# Design review: a minibinder for thymocyte nuclear protein 1

The target is thymocyte nuclear protein 1: MEKEQVVEWDGVRNYQAQNYMKIMKVSDLAFFYHTGKEKAILGIVEVFKEYYHVNDPKFGLVNVKFLKPLNNQVTLNNIKQNPLLKNMAILKQPRLSIAPVSEIEWNEIISMSDV

Starting binder: MKIEDLNKEQREFLIDNLEGEIENVRRYGIEGQPAILLFEKPKETEEIYSKIIQALYDLQQKIVTEAADITESAEELIEEIEEIIKELQ

Backbone model:
Amino acid sequence: MEKEQVVEWDGVRNYQAQNYMKIMKVSDLAFFYHTGKEKAILGIVEVFKEYYHVNDPKFGLVNVKFLKPLNNQVTLNNIKQNPLLKNMAILKQPRLSIAPVSEIEWNEIISMSDV
Amino acid sequence: MKIEDLNKEQREFLIDNLEGEIENVRRYGIEGQPAILLFEKPKETEEIYSKIIQALYDLQQKIVTEAADITESAEELIEEIEEIIKELQ
């Protein structure tokens, strides 16, 4: 669990999300959000390898490396109840698997995770 | 934005994106991808998409989400999306 795992973030088939992956740079940070029963941001990953194709000319991938879990999960319900987060993409585009967060939103989520 | 308001290029853009969603449903089923990355790129990201392109992405999300709400399987969702593609053509 604590090992330096690099994961190929493969399987993104949404073109909006593909376009977001194309602008990711090595060392960029992202929150990792689980959609299933947890419905929560669980940790932070770092871009390890920038956008590339393997066998599919339409859909590429990035590699990410797990950095750390959040001290406390930030749930979808926590996000919905926070007025600073009301415009987050996961609230407006629930099927978008790669999405940006603003600097204000990022800092607020970090703050929520450290309480 | 509504389907009936789209010009030809906008319809073609939406069709391409809906075909991508069909591939997503084939891969992950009706519930979609199990995890989301929320990346920190506020200024560059805010300027990627015009308001019109963002409205088309919002429309795609609405279409697929509403279709998923009324279907019970990946196969049914794909059929629903395919019918919408036919209407756009």

All structures and mutation effects described here are computational predictions, not measurements.

## Trial 1: E40W

Glu40, on the binder's strand, pairs its backbone with target Leu29 and rests against Trp106. The E40W variant shows essentially unchanged predicted binding, so the starting design remains the template. The pose shifts, with Trp40 pairing with target Ala99 and Val101 and settling among Tyr20, Ile23 and Met24. The strand appears to trade one set of contacts for a comparable one.

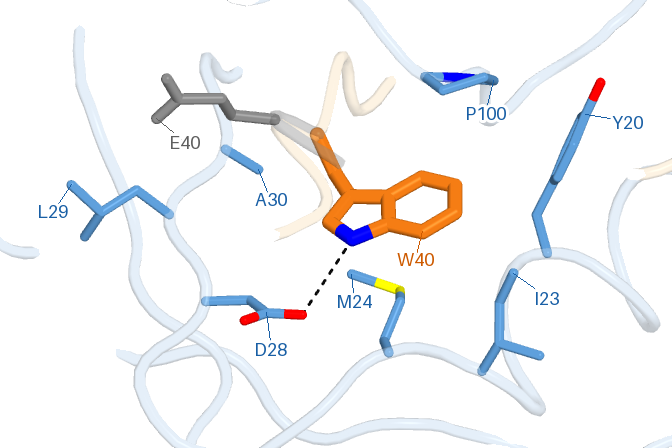
E40W beside target Tyr20, Ile23 and Met24, with the old side chain gray, the new one orange and target residues blue. Here and below, any dashes link polar atoms that lie close in one sampled model; some don't hold up in repeat predictions, and the text doesn't count them.

## Trial 2: Y57F

Tyr57, in the binder's second helix, lies against target Gln16 and hydrogen-bonds to Asn19. If we introduce Y57F, we expect steady binding, and the template stays. Phe57 loses the hydrogen bond but touches target Tyr15 as well as Gln16, suggesting that the hydroxyl is dispensable.

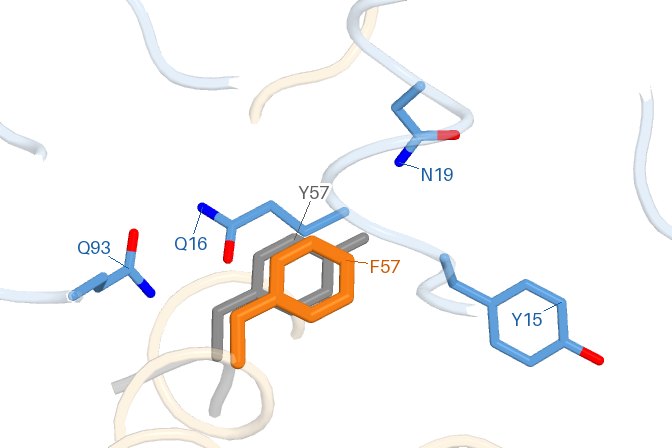
Y57F with target Tyr15, Gln16 and Asn19.

## Trial 3: F39I

The binder's strand residue Phe39 nestles among target Tyr20, Ile23, Met24 and Ile98 to Pro100, pairing its backbone with Ala99 and Val101. The short version for F39I: likely no change in predicted binding, and no new template. Ile39 touches only target Trp106. New contacts elsewhere, including a salt bridge from binder Asp16 to target Lys58, may compensate.

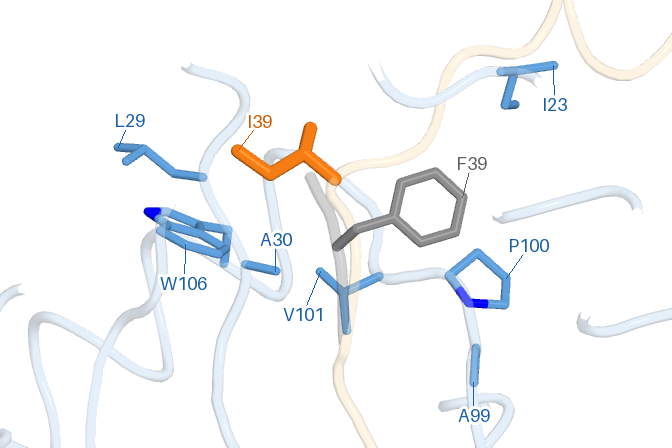
F39I with target Ile23, Pro100 and Trp106.

## Trial 4: L38K

Leu38, on the binder's strand, pairs with the backbone of target Phe31 and contacts Phe31, Ile41 and Ile90. The L38K variant shows poorer predicted binding and is dropped. Lys38 instead forms a salt bridge with target Asp28 and pairs with Ala99 and Val101. Its charge probably suits the original hydrophobic patch too poorly to stay there.

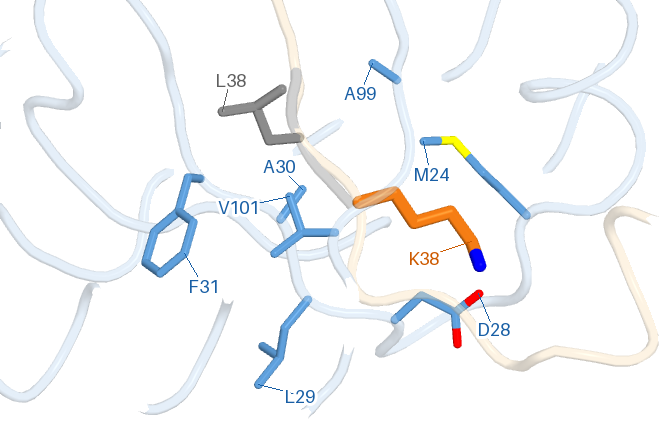
L38K with target Asp28, Phe31, Ala99 and Val101.

## Trial 5: K41R

Lys41, in the loop after the binder's strand, forms a salt bridge with target Asp28. With K41R, modelled binding holds steady, and the template keeps lysine. Arg41 merely brushes target Ile23 and Val101, so the lost bridge probably contributes little.

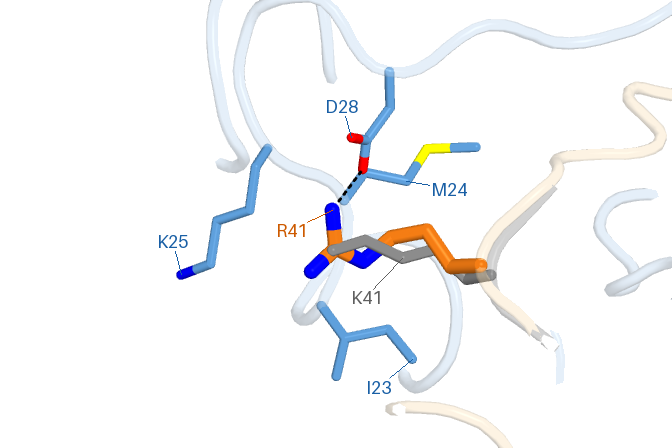
K41R with target Ile23 and Asp28.

## Trial 6: E23L

Glu23, in the binder's first helix, lies against target Arg13 and forms a salt bridge with Lys58. The short version for E23L: far worse predicted binding, so glutamate stays. The variant cannot be placed reliably on the target, leaving no contacts to interpret. One possibility is that this basic patch suits an acid much better than a hydrocarbon.

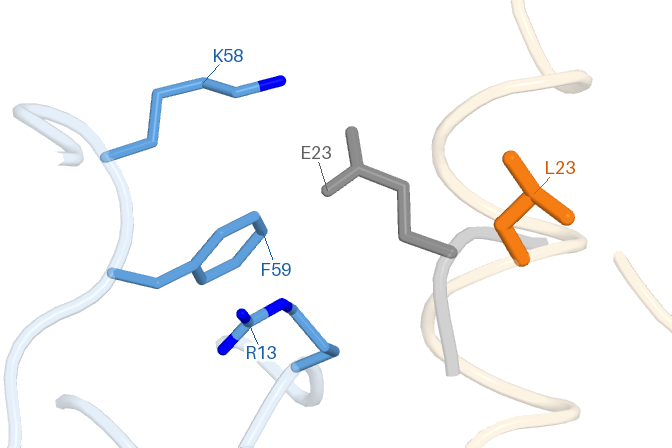
E23L, overlaid on the template's pose, with target Arg13, Lys58 and Phe59.

## Trial 7: Q54T

Gln54, in the binder's second helix, only grazes target Gln16, Tyr20 and Gln93. The Q54T variant shows about the same predicted binding and is not kept. The shorter threonine makes no consistent target contact, and there seems to be little to lose here in this template.

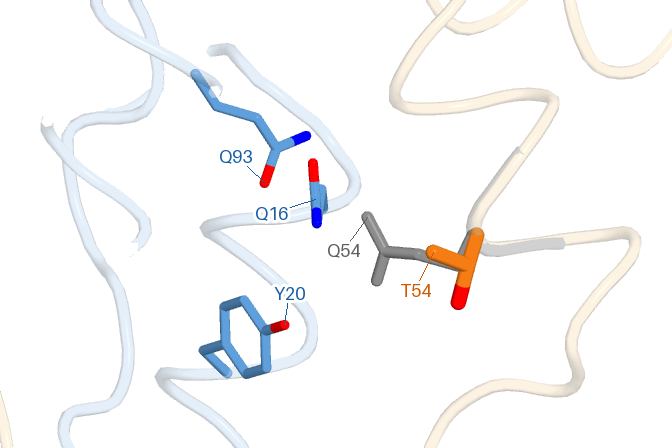
Q54T with target Gln16, Tyr20 and Gln93.

## Trial 8: Y57Q

This mutation replaces the binder's helical Tyr57, which contacts target Gln16 and Asn19, with a flexible amide. If we introduce Y57Q, the prediction is looser binding, so tyrosine stays. Gln57 still touches target Gln16 but lacks the Asn19 hydrogen bond. Since phenylalanine loses that bond without penalty, the missing aromatic ring is the likelier cause.

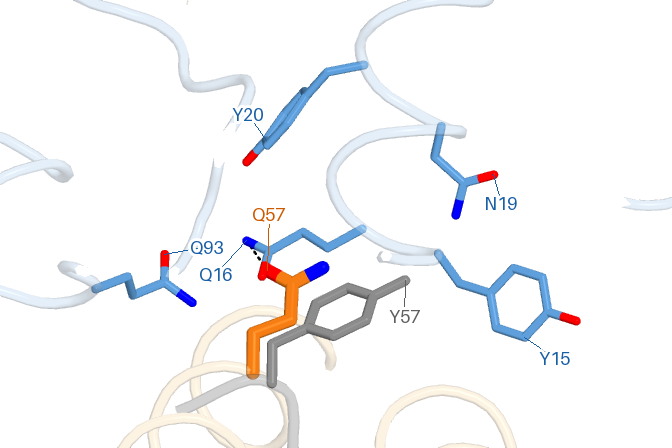
Y57Q with target Tyr15, Gln16 and Asn19.

## Trial 9: Q60Y

Gln60, in the binder's second helix, scarcely reaches target Asn14. The short version for Q60Y: no real change in computed binding, and the template stands. Tyr60 gains a hydrogen bond to target Asn14, while binder Gln33 loses its backbone bond to target Thr35. The two effects may cancel, or both may be minor.

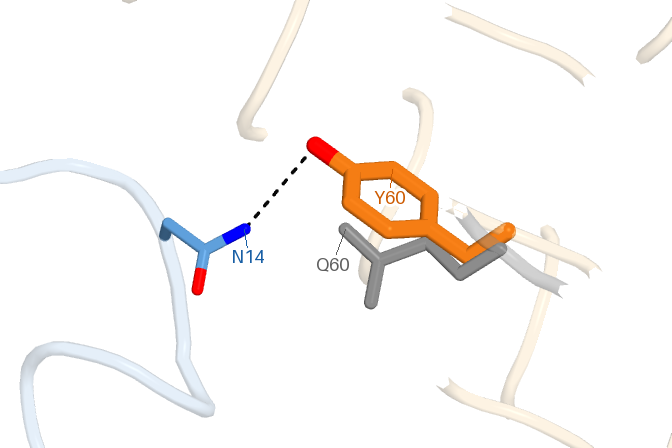
Q60Y with target Asn14.

## Trial 10: Q61D

Gln61, also in the binder's second helix, sits against target Gln93 and Arg95 and hydrogen-bonds to the Arg95 backbone. The Q61D variant shows better predicted binding and becomes the template. Asp61 keeps those contacts, and binder Gln54 gains hydrogen bonds to target Gln16 and Gln93. A negative charge beside target Arg95 plausibly helps, and the shorter side chain may let the helix settle closer.

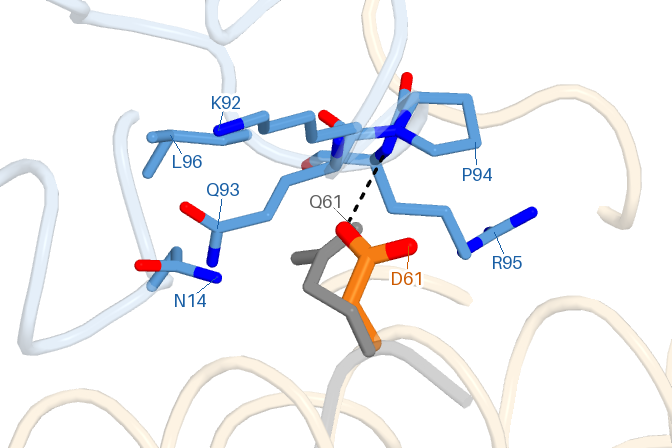
Q61D with target Gln93, Pro94 and Arg95.

## Trial 11: I36R

Ile36, on the binder's strand, pairs with the backbone of target Tyr33 and touches Tyr33, Thr35, Ile90 and Ser97. If we introduce I36R, we see tighter modelled binding, and the mutation joins Q61D in the template. Arg36 gives up target Ile90 but hydrogen-bonds to the backbones of Pro94 and Leu96. Reaching this loop probably helps, as may a new salt bridge from binder Glu21 to target Arg95. Binder Glu23 loses its bridge to target Lys58, so that bridge alone is unlikely to explain the E23L result.

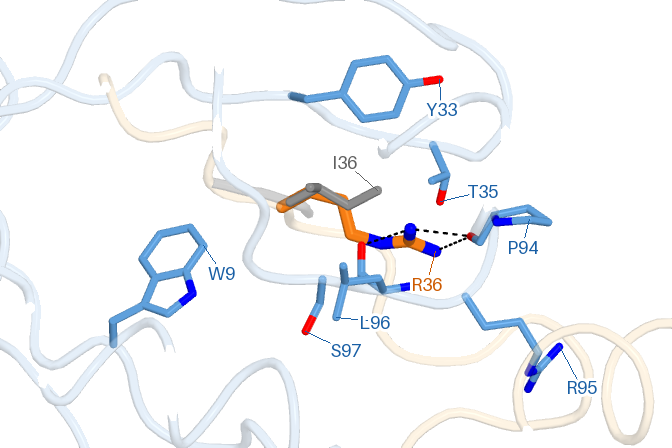
I36R with target Tyr33, Pro94, Leu96 and Ser97.

## Trial 12: R36W

Tryptophan now replaces the binder's Arg36, which links the strand to target Pro94 and Leu96. The short version for R36W: predicted binding stays level, and arginine is retained. Trp36 lacks the hydrogen bonds to those residues but lies against both, as well as target Ala89 and Ile90. Reach toward this loop therefore seems more important than positive charge.

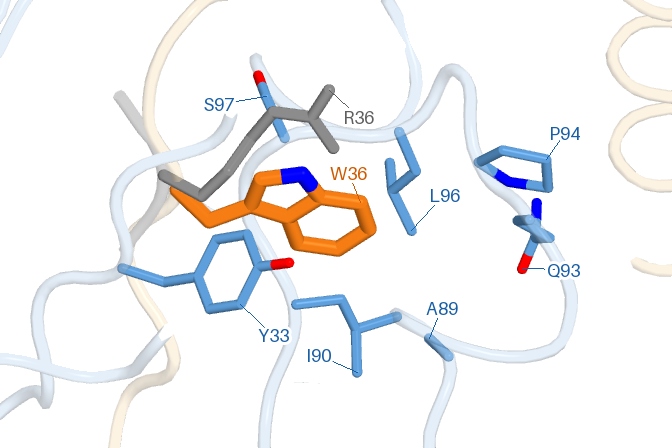
R36W with target Ala89, Ile90, Pro94 and Leu96.

## Trial 13: D61S

The binder's helical Asp61 contacts target Gln93 and Arg95, including the Arg95 backbone. The D61S variant shows poorer predicted binding and is set aside. Ser61 touches only target Gln93, and binder Gln54 loses its bond to target Gln16. Small, neutral serine probably cannot hold the target's arginine.

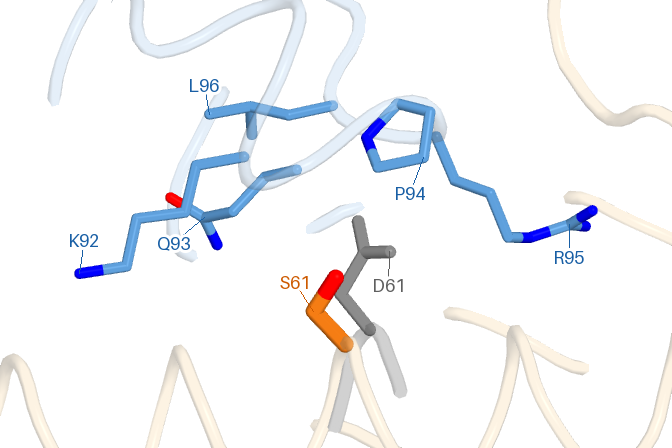
D61S with target Gln93, Pro94 and Arg95.

## Trial 14: Y49F

Tyr49, in a binder loop, rests on target Gln16, Asn19 and Tyr20 and hydrogen-bonds to the Gln16 backbone. If we introduce Y49F, we expect tighter binding, and this mutation enters the template. Phe49 keeps the packing without the hydrogen bond, and binder Gln54 also loses its bond to target Gln16. These contacts do not explain the gain. Perhaps shielding the hydroxyl from water costs more than its bond repays.

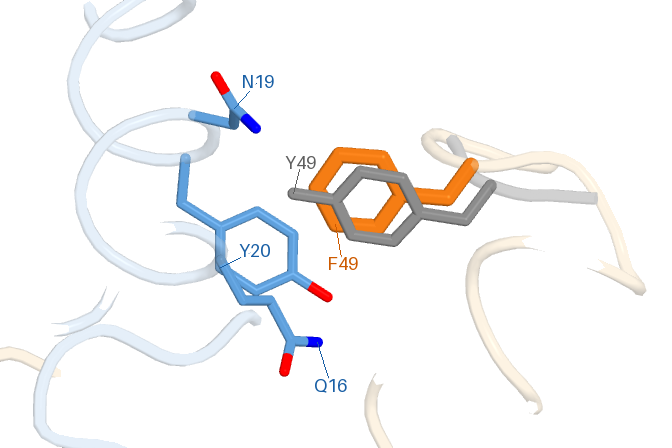
Y49F with target Gln16, Asn19 and Tyr20.

## Trial 15: D61F

An aromatic ring replaces the binder's helical Asp61, which touches target Gln93 and hydrogen-bonds to the Arg95 backbone. The short version for D61F: worse predicted binding, so aspartate stays. Phe61 spreads across target Gln93, Pro94 and Arg95 but loses the hydrogen bond, and binder Gln54 loses its bond to target Gln93. Extra packing apparently cannot replace the polar interactions.

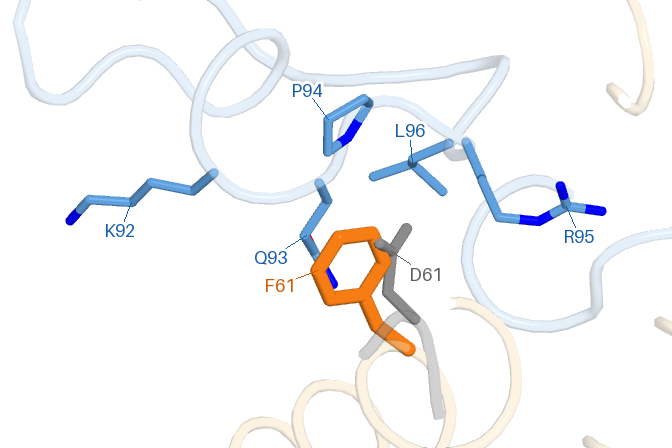
D61F with target Gln93, Pro94 and Arg95.

## Trial 16: Y57R

Arginine replaces the binder's helical Tyr57, which leans on target Gln16 and bonds to Asn19. The Y57R variant shows far poorer predicted binding and is dropped. Arg57 still touches target Gln16 and gains a backbone hydrogen bond to Gln93, but binder Ile48 and Phe49 lose contact with target Tyr20 and Gln16, respectively. Exchanging the ring for a long, charged chain seems to unsettle the neighboring packing.

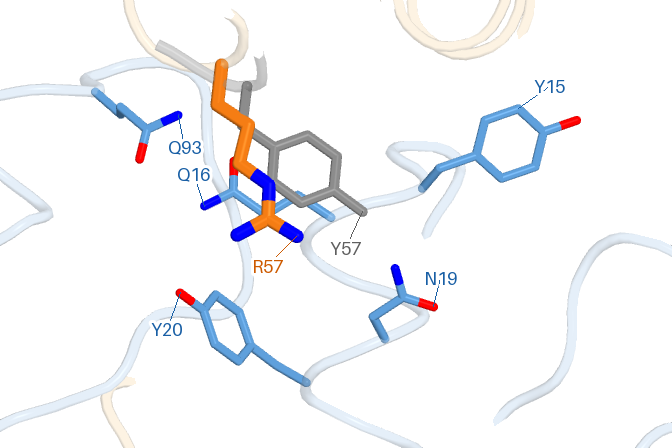
Y57R with target Gln16, Asn19, Tyr20 and Gln93.

## The design carrying I36R, Y49F and Q61D

The best design combines these mutations. Its interface is confidently modelled, and its predicted binding is far better than that of the starting binder.

Final binder: MKIEDLNKEQREFLIDNLEGEIENVRRYGIEGQPARLLFEKPKETEEIFSKIIQALYDLQDKIVTEAADITESAEELIEEIEEIIKELQ

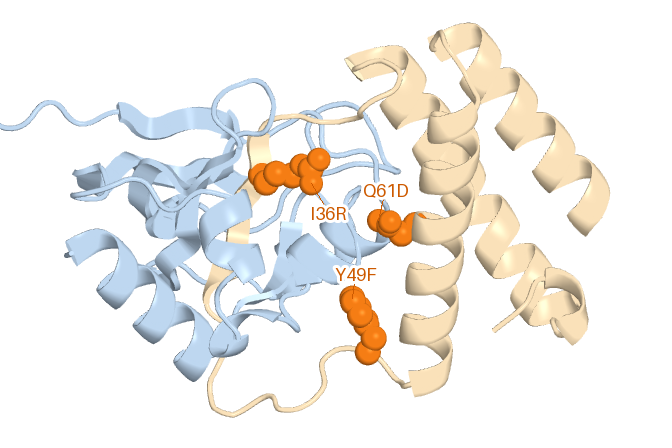
The final complex, with the target pale blue, the binder pale orange and the I36R, Y49F and Q61D side chains as orange spheres.

## What this target wants from a binder

The predictions favor a binder strand, positions 35 to 40, that pairs with target Leu29 to Tyr33 on one side and Ser97 to Val101 on the other. Hydrophobic binder residues Leu37, Leu38 and Phe39 supply much of its packing. Position 39 tolerates isoleucine and position 40 tryptophan, though with rearranged contacts. Position 36 does best with a large side chain, arginine or tryptophan, that reaches target Pro94 and Leu96.

Against the target helix bearing Gln16, Asn19 and Tyr20, the predictions favor aromatic rings: phenylalanine at binder position 49, and tyrosine or phenylalanine at 57. Near the target's basic residues they favor acids, with binder Asp61 beside target Arg95 and binder Glu23 beside target Arg13 and Lys58.

They argue against lysine at binder position 38, leucine at 23, glutamine or arginine at 57, and serine or phenylalanine at 61. An added hydrogen bond or salt bridge is not enough on its own to improve predicted binding, especially where it displaces hydrophobic packing.